The starting design is a 63-residue minibinder that lays two helices and a short tail against a largely helical surface of a signal transduction histidine kinase from Ignavibacteria. Nothing here has been made or tested, so all structures and binding effects are computed predictions.

Target sequence: MQSQNIQDVGVKEMFRESINRIRSMAIIHEYLYRSDNQSEIDLSLYIESLADNLLSVYADTKKELIINYSMDNVFTDFDIAIPVGLIVNEIVTNSIKHGFLERPKGKIDIFLEKNKSKIKLTIRDNGVGIPVNLDVDYSKTLGLQLIKLLVTQLNGEYKIYREDGTTVQIEIPFKELKPD

Starting binder: SRREKLREAFVKNFEAVLSYELKELRKKVEELRKKGEGDEEVEEKMDEFEEARKSRLPLFLGI

A model of the two together, with the target as the first chain:
């Protein structure tokens, strides 16, 4: 890395991230396609399957990373599930790749809560955290830009906190699905 | 049908994300070119990436 142009390394990383994102989209599609016997998607099971898969694919075997789940059962359609899965992909991948530098162990917590009008998804790592001036620096990364795009599609809001690691909270308007 | 609903929702989000991603990648490459730091290998990879997406899109959508 030390012998390479910093800009050249950054662009090549963007291509690598793009290819990985296509792979993630295929995994999301396959999961939802195979869940064919249900008229609704259980977001908690879907998020767990996706996050466990990401850990399996990206985790450094040298490090001990675990994911803890505390999730309500929330049933949605594809218009919510697909962008939520893409959001989870970006956040969890970022934590795995960048959150635990120089640490032998790490933890990611995923919380999913609902009430009558909203879904709240919280993904927290206990890693090194995002650099100072989080909103400015983070807003320039492609991953954050995609999270903003997807949250906007969901008519939702998001917040990012640097509290001994990184916490991303997403709130999405929610209504129960009506029978056809 | 359920498959049609899945396809429609997936195409919507897939194209939105990848179109945004391509746009940002092209902007970055153009910035490098204007600074005299353009890289023909990177341009070739952009074209290669776009072609790979087109050839794989039917597979993703179950066409």
């Amino acid at each position: 890395m030390q012998s390479q142009n910093i800009q050249d390394v950054g662009v090549k990383e963007m291509f690598r991230e793009s290819i990985n994102r296509i792979r993630s989209m295929a995994i999301i599609h396959e999961y939802l396609y195979r869940s064919d016997n249900q008229s609704e998607i259980d977001l908690s099971l879907y998020i767990e399957s996706l996050a466990d898969n990401l850990l399996s694919v990206y985790a450094d075997t040298k490090k001990e990373l675990i994911i803890n789940y505390s999730m309500d059962n929330v049933f949605t359609d594809f218009d919510i599930a697909i962008p939520v899965g893409l959001i989870v992909n970006e956040i969890v991948t970022n934590s795995i790749k960048h959150g635990f530098l120089e640490r032998p162990k790490g933890k990611i917590d995923i919380f999913l809560e609902k009430n009558k009008s909203k879904i709240k998804l919280t993904i927290r790592d206990n890693g090194v955290g995002i650099p100072v001036n989080l909103d400015v620096d983070y807003s320039k990364t492609l991953g954050l830009q995609l999270i903003k795009l997807l949250v906007t599609q969901l008519n939702g809001e998001y917040k990012i906190y640097r509290e001994d690691g990184t916490t991303v909270q997403i709130e999405i308007p929610f209504k129960e699905l009506k029978p056809d | 049908s359920r498959r049609e609903k899945l396809r429609e929702a997936f195409v919507k989000n897939f194209e939105a994300v990848l179109s945004y991603e391509l746009k940002e990648l092209r902007k970055k490459v153009e910035e490098l070119r204007k600074k005299g730091e353009g890289d023909e290998e990177v341009e070739e990879k952009m074209d290669e990436f776009e072609e790979a997406r087109k050839s794989r899109l039917p597979l993703f959508l179950g066409i």

The binder's first helix runs from target Tyr33 and Phe78, past Met25, Ile82 and Leu146, to Val11. Its second helix returns along target Phe15 and Ile22. Each design below carries substitutions in the parent, the best binder so far.

Do p.Phe10Met, p.Tyr20Leu, p.Val42Thr and p.Lys45Leu make the binder stick better? Yes, predicted binding improves, and this design becomes the parent. Leu20 gives up tyrosine's hydrogen bond to target Gln145 but still lies against Gln145 and Leu146. Met10 keeps target His29 and Ile82 while losing Met25. Thr42 trades nonpolar contacts for a hydrogen bond to target Asp8. Leu45 covers target Lys12 as well as Phe15, plausibly suiting that spot better than another positive charge. No single substitution can take the credit.

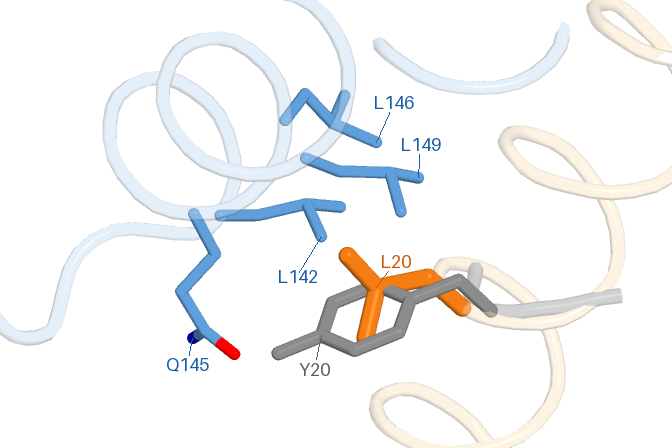
Here p.Tyr20Leu appears beside target Gln145 and Leu146, with the old side chain gray, the new one orange and target residues blue. In every panel, a dashed line is a polar contact in that particular model; some don't hold up in repeat predictions, and the text doesn't count them.

What happens to binding with p.Lys5Arg, p.Val17Glu, p.Leu25Ile and p.Gly62Ser? It is predicted to get much weaker, and no reliable complex emerges. The parent's Val17 nestles among target Met25, Leu146 and Leu150, so the likeliest cause is the cost of burying glutamate's charge among nonpolar side chains.

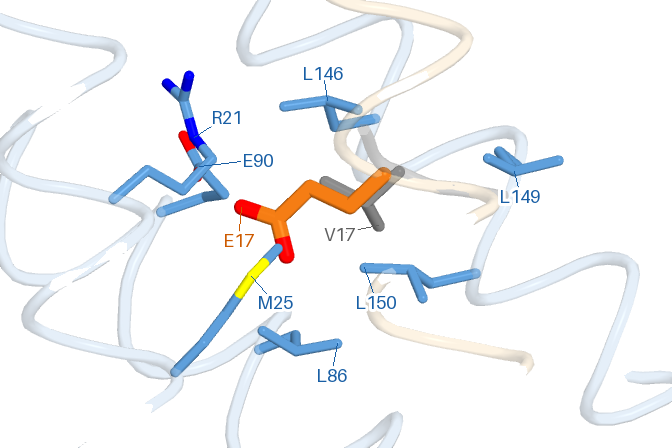
Laid onto the parent's pose, p.Val17Glu is shown with target Met25, Leu146 and Leu150.

Is the design with p.Lys5Arg, p.Lys12Arg, p.Asn13Phe and p.Val29Ile going to bind worse? No, it is predicted to bind about equally, and the parent stays. Arg12 forms a salt bridge with target Asp79, and Phe13 extends to target Asp79 and Gln153. Arg5 keeps target Phe78, while Ile29 has no steady partner. The added contacts bring no clear gain.

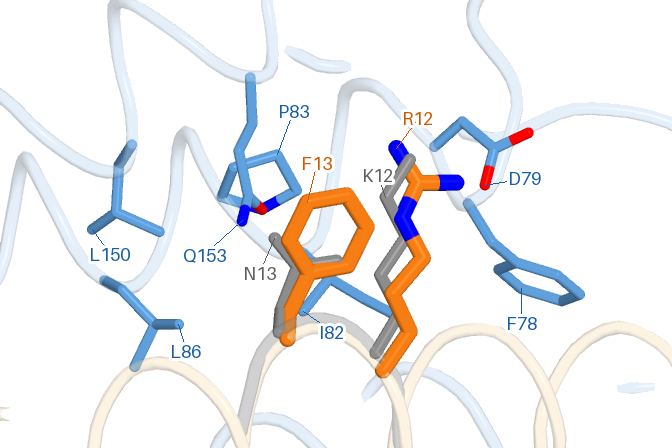
Binder p.Asn13Phe and p.Lys12Arg appear with target Asp79, Ile82, Pro83 and Gln153.

Do p.Lys5Val, p.Lys12Glu, p.Glu21Lys and p.Leu25Phe improve binding? No, predicted binding is far worse, and the binder's placement becomes uncertain. Lys21 would replace a salt bridge to target Arg21 with repulsion, and Phe25 may crowd target Met14 and Phe15.

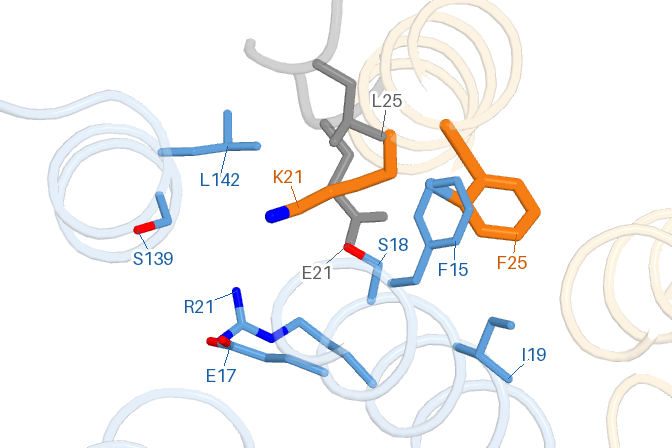
Binder p.Glu21Lys and p.Leu25Phe appear with target Phe15, Ser18 and Arg21.

Would I regret ordering p.Arg2Tyr, p.Leu6Ser, p.Glu21Tyr and p.Leu45Val together? Probably, since modelled binding falls sharply and no dependable pose remains. The parent's Arg2 hydrogen-bonds to the target backbone at Leu32, Ser35 and Gln38, a network tyrosine could hardly reproduce. Small, polar Ser6 would probably also forfeit leucine's fit against target Leu32, Tyr33 and Phe78.

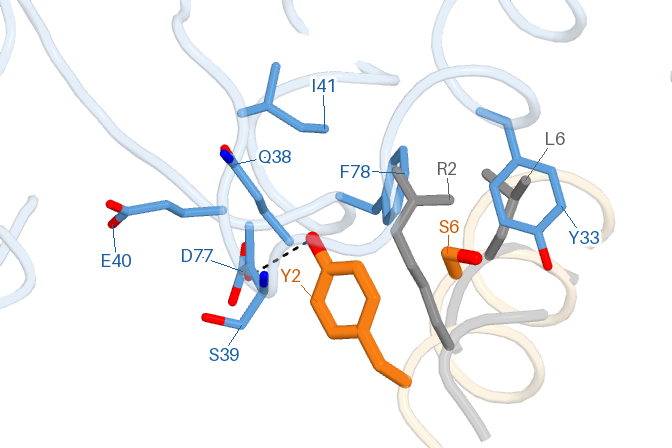
Binder p.Arg2Tyr and p.Leu6Ser appear with target Tyr33, Gln38 and Phe78.

Should p.Leu20Tyr with p.Lys35Leu count as a gain of binding? No, it is a predicted loss. Tyr20 recovers its hydrogen bond to target Gln145 and touches Leu142, but leaves Leu146. Binder position 35 only grazes target Gln7 either way, which suggests that leucine's fit at position 20 outweighs the hydrogen bond.

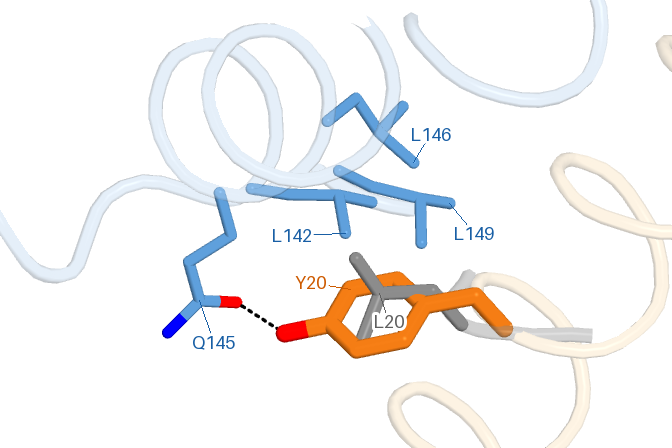
Binder p.Leu20Tyr appears with target Leu142, Gln145 and Leu146.

Do p.Leu20Ser and p.Glu24Gln help the binder stick? No, computed binding is far worse, with no trustworthy pose. Serine is probably too small and polar to cover target Gln145 and Leu146, although changing Glu24, which rests on target Leu142, may contribute.

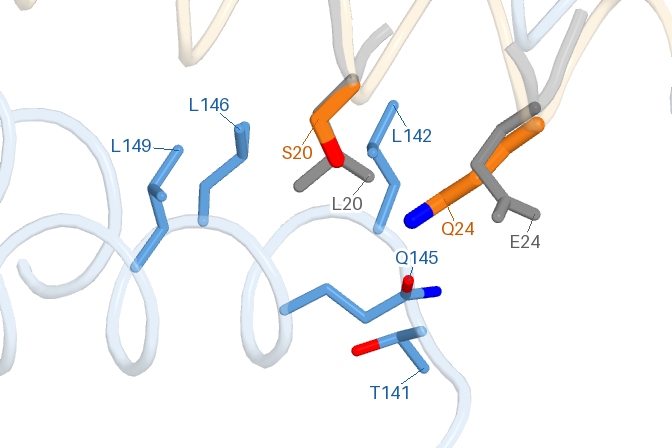
Laid onto the parent's pose, p.Leu20Ser and p.Glu24Gln are shown with target Leu142, Gln145 and Leu146.

What happens if we go with p.Glu21Met, p.Lys35Glu and p.Glu41Leu? Predicted binding improves, giving a new parent. Met21 loses glutamate's hydrogen bond to target Ser18 and salt bridge to Arg21, yet lies against both residues. Leu41 likewise gives up a salt bridge to target Lys12 while contacting Lys12 and Asp8. Glu35 remains peripheral. Exposed salt bridges often yield little because water competes for the charges, so nonpolar packing may be worth more here.

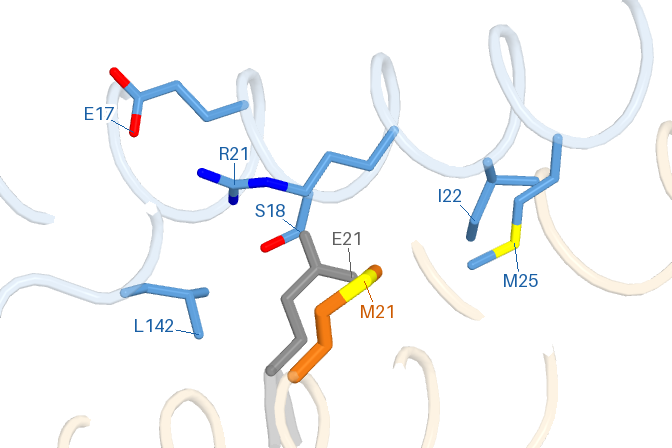
Binder p.Glu21Met appears with target Ser18, Arg21 and Leu142.

Will the design with p.Glu24Met, p.Glu37Asp and p.Leu57Pro bind worse? Yes, far worse in the prediction. Met24 adds contact with target Gln145, and Asp37 sheds only glancing contacts. Pro57, however, abandons target Ile22 and Met25, and binder Phe60 leaves target His29. Proline's restricted backbone may pull the tail out of place.

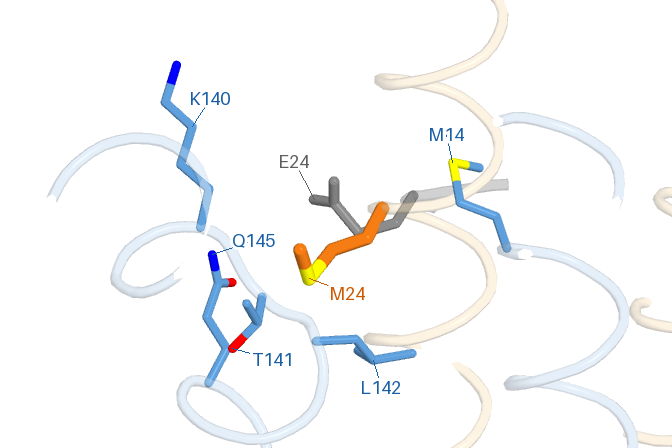
Binder p.Glu24Met appears with target Leu142 and Gln145.

Do p.Arg2Lys, p.Phe49Tyr, p.Arg56Tyr and p.Pro58Leu improve binding? No, they are expected to weaken it greatly. Lys2 keeps the charge but loses the hydrogen bonds that arginine's branched tip makes to the target backbone. Tyr49 loses target Phe15 and Ile19, and Leu58 loses target His29. Tyr56 reaches target Met25 and Ala26, apparently without compensating.

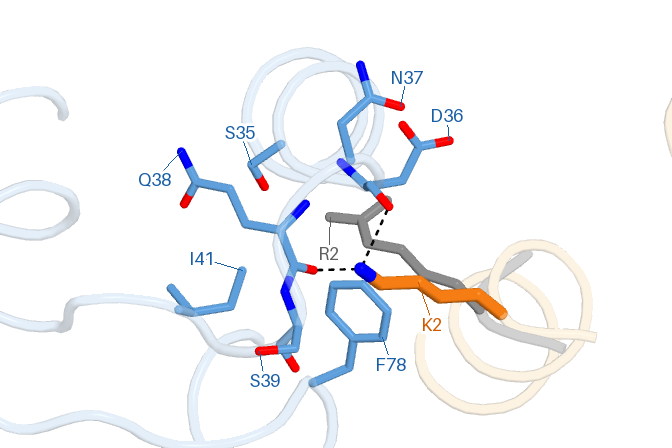
Binder p.Arg2Lys appears with target Ser35, Gln38 and Phe78.

Is a design with p.Met10Leu, p.Leu45Val and p.Phe49Thr one I'd regret ordering? Probably, as predicted binding drops steeply. Leu10 preserves contact with target His29 and Ile82, so suspicion falls on the two shortened side chains. Val45 reaches only target Phe15, and Thr49 merely brushes target Ser18, where phenylalanine spans Phe15, Ser18, Ile19 and Ile22.

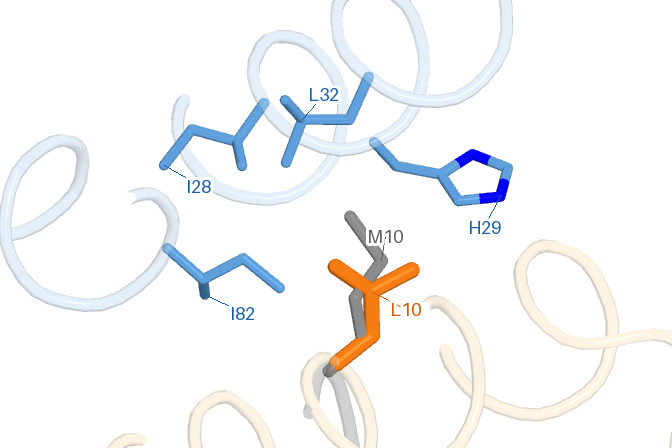
Binder p.Met10Leu appears with target His29, Leu32 and Ile82.

Should p.Lys5Ile, p.Ala9Val, p.Val17Leu and p.Leu41Gln be considered a gain-of-binding combination? No, it loses predicted binding. Ile5 keeps target Phe78, Val9 adds target Asp79 and Ile82, and Leu17 adds target Leu86. However, Gln41 loses target Asp8, and binder Asn13 and Phe14 lose target Pro83 and Ile82, respectively. The extra bulk may push neighbors off the surface.

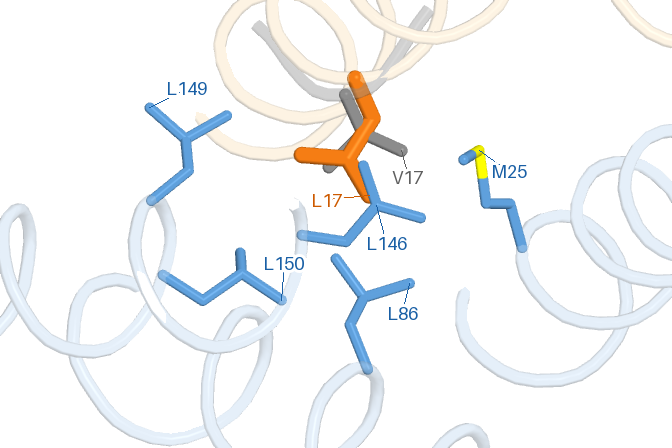
Binder p.Val17Leu appears with target Met25, Leu86, Leu146 and Leu150.

Does the binder stick better with p.Asn13Ile and p.Arg56Gln? Yes, modelled binding improves, and both pass into the new parent. Ile13 puts a nonpolar side chain against target Ile82 and Pro83 and also reaches Gln153. Gln56 keeps target Ile22 while removing a positive charge near target Arg23. Either could help, though the earlier Phe13 design also reaches target Gln153 without a gain.

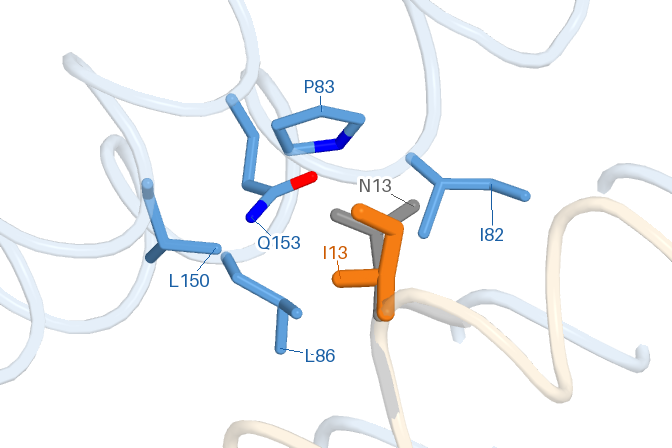
Binder p.Asn13Ile appears with target Ile82, Pro83 and Gln153.

What do p.Arg26Gly and p.Met46Arg do to binding? It is predicted to weaken. Arg46 still touches target Phe15, but binder Leu45 loses target Val11. Position 26 has no lasting target contact before or after. The contacts explain little, though glycine may destabilize the first helix.

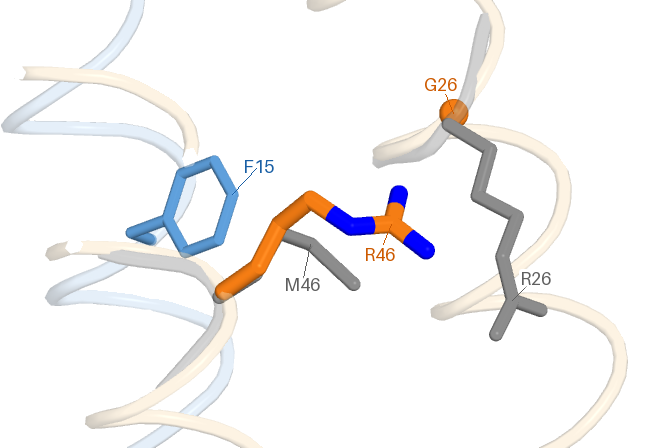
Binder p.Met46Arg and p.Arg26Gly appear with target Phe15.

Will p.Leu6Ile, p.Met21Asn, p.Phe49Leu and p.Leu57Ile make binding worse? Yes, the predicted loss is large, and the binder cannot be placed reliably. All four alter packing residues. Isoleucine branches closer to the backbone than leucine and may fit differently, while Asn21 and Leu49 would offer less nonpolar surface around target Ser18.

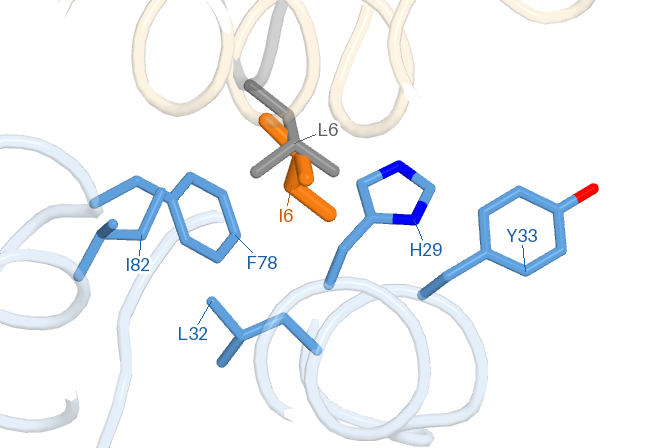
Binder p.Leu6Ile appears with target Leu32, Tyr33 and Phe78.

Do p.Arg3Trp, p.Leu6Ile, p.Phe14Ile and p.Gln56Val improve binding? No, computed binding is much worse. Trp3 loses the hydrogen bond to target Tyr33, Ile6 loses target Leu32 and Tyr33, and Ile14 loses target Ile82 and Leu86. Binder Lys5 and Ala9 also leave target Phe78, suggesting that this end of the helix loosens, even as Val56 adds target Met25 and Ala26.

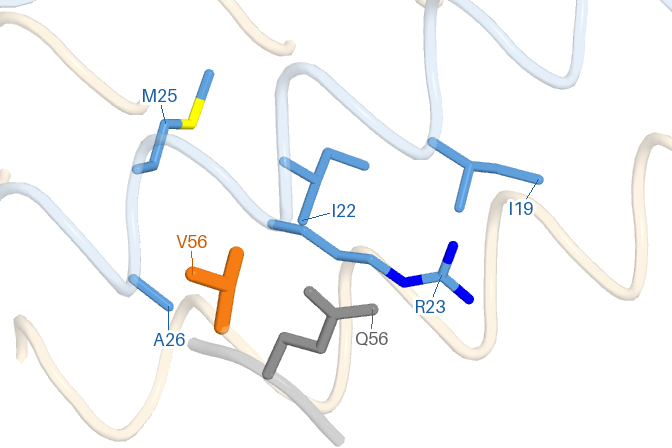
Binder p.Gln56Val appears with target Ile22, Met25 and Ala26.

The best design overall carries p.Phe10Met, p.Asn13Ile, p.Tyr20Leu, p.Glu21Met, p.Lys35Glu, p.Glu41Leu, p.Val42Thr, p.Lys45Leu and p.Arg56Gln. It is predicted to bind far better than the start, with a confidently modelled interface.

Its sequence: SRREKLREAMVKIFEAVLSLMLKELRKKVEELRKEGEGDELTEELMDEFEEARKSQLPLFLGI

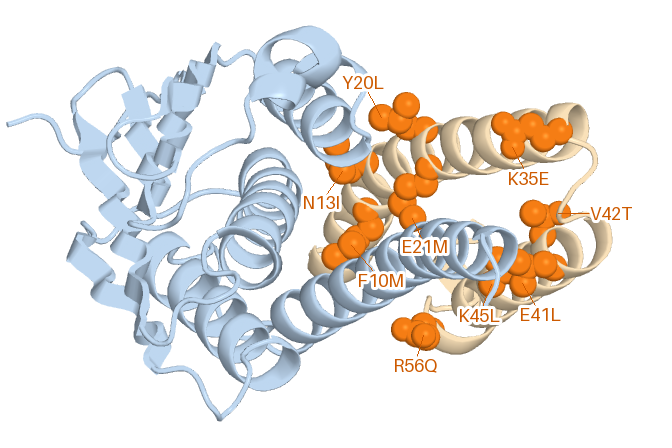
The final complex shows the target in pale blue and the binder in pale orange, with side chains that differ from the start as orange spheres.

For this target, the predictions favor a long nonpolar binder face with a polar anchor: Arg2 bonding to the target backbone and Arg3 to target Tyr33. Along the first helix, they favor Leu6, Met10, Ile13 and aromatic Phe14 over the target patch around Leu32, Phe78 and Ile82. Compact Val17 and Leu20 suit target Leu146, and Met21 suits target Ser18 and Arg21. Binder Leu41, Leu45, Phe49 and Leu57 supply sizeable nonpolar side chains along the target helix from Asp8 to Ala26, with neutral Gln56 near target Arg23.

Because substitutions come in groups, these individual preferences remain inferences. The predictions argue against charge at binder position 17, lysine at 2 or 21, smaller side chains at 6, 14, 20, 45 or 49, glycine within the first helix, and proline at 57. They favor preserving the continuous packed surface over adding an isolated hydrogen bond or salt bridge.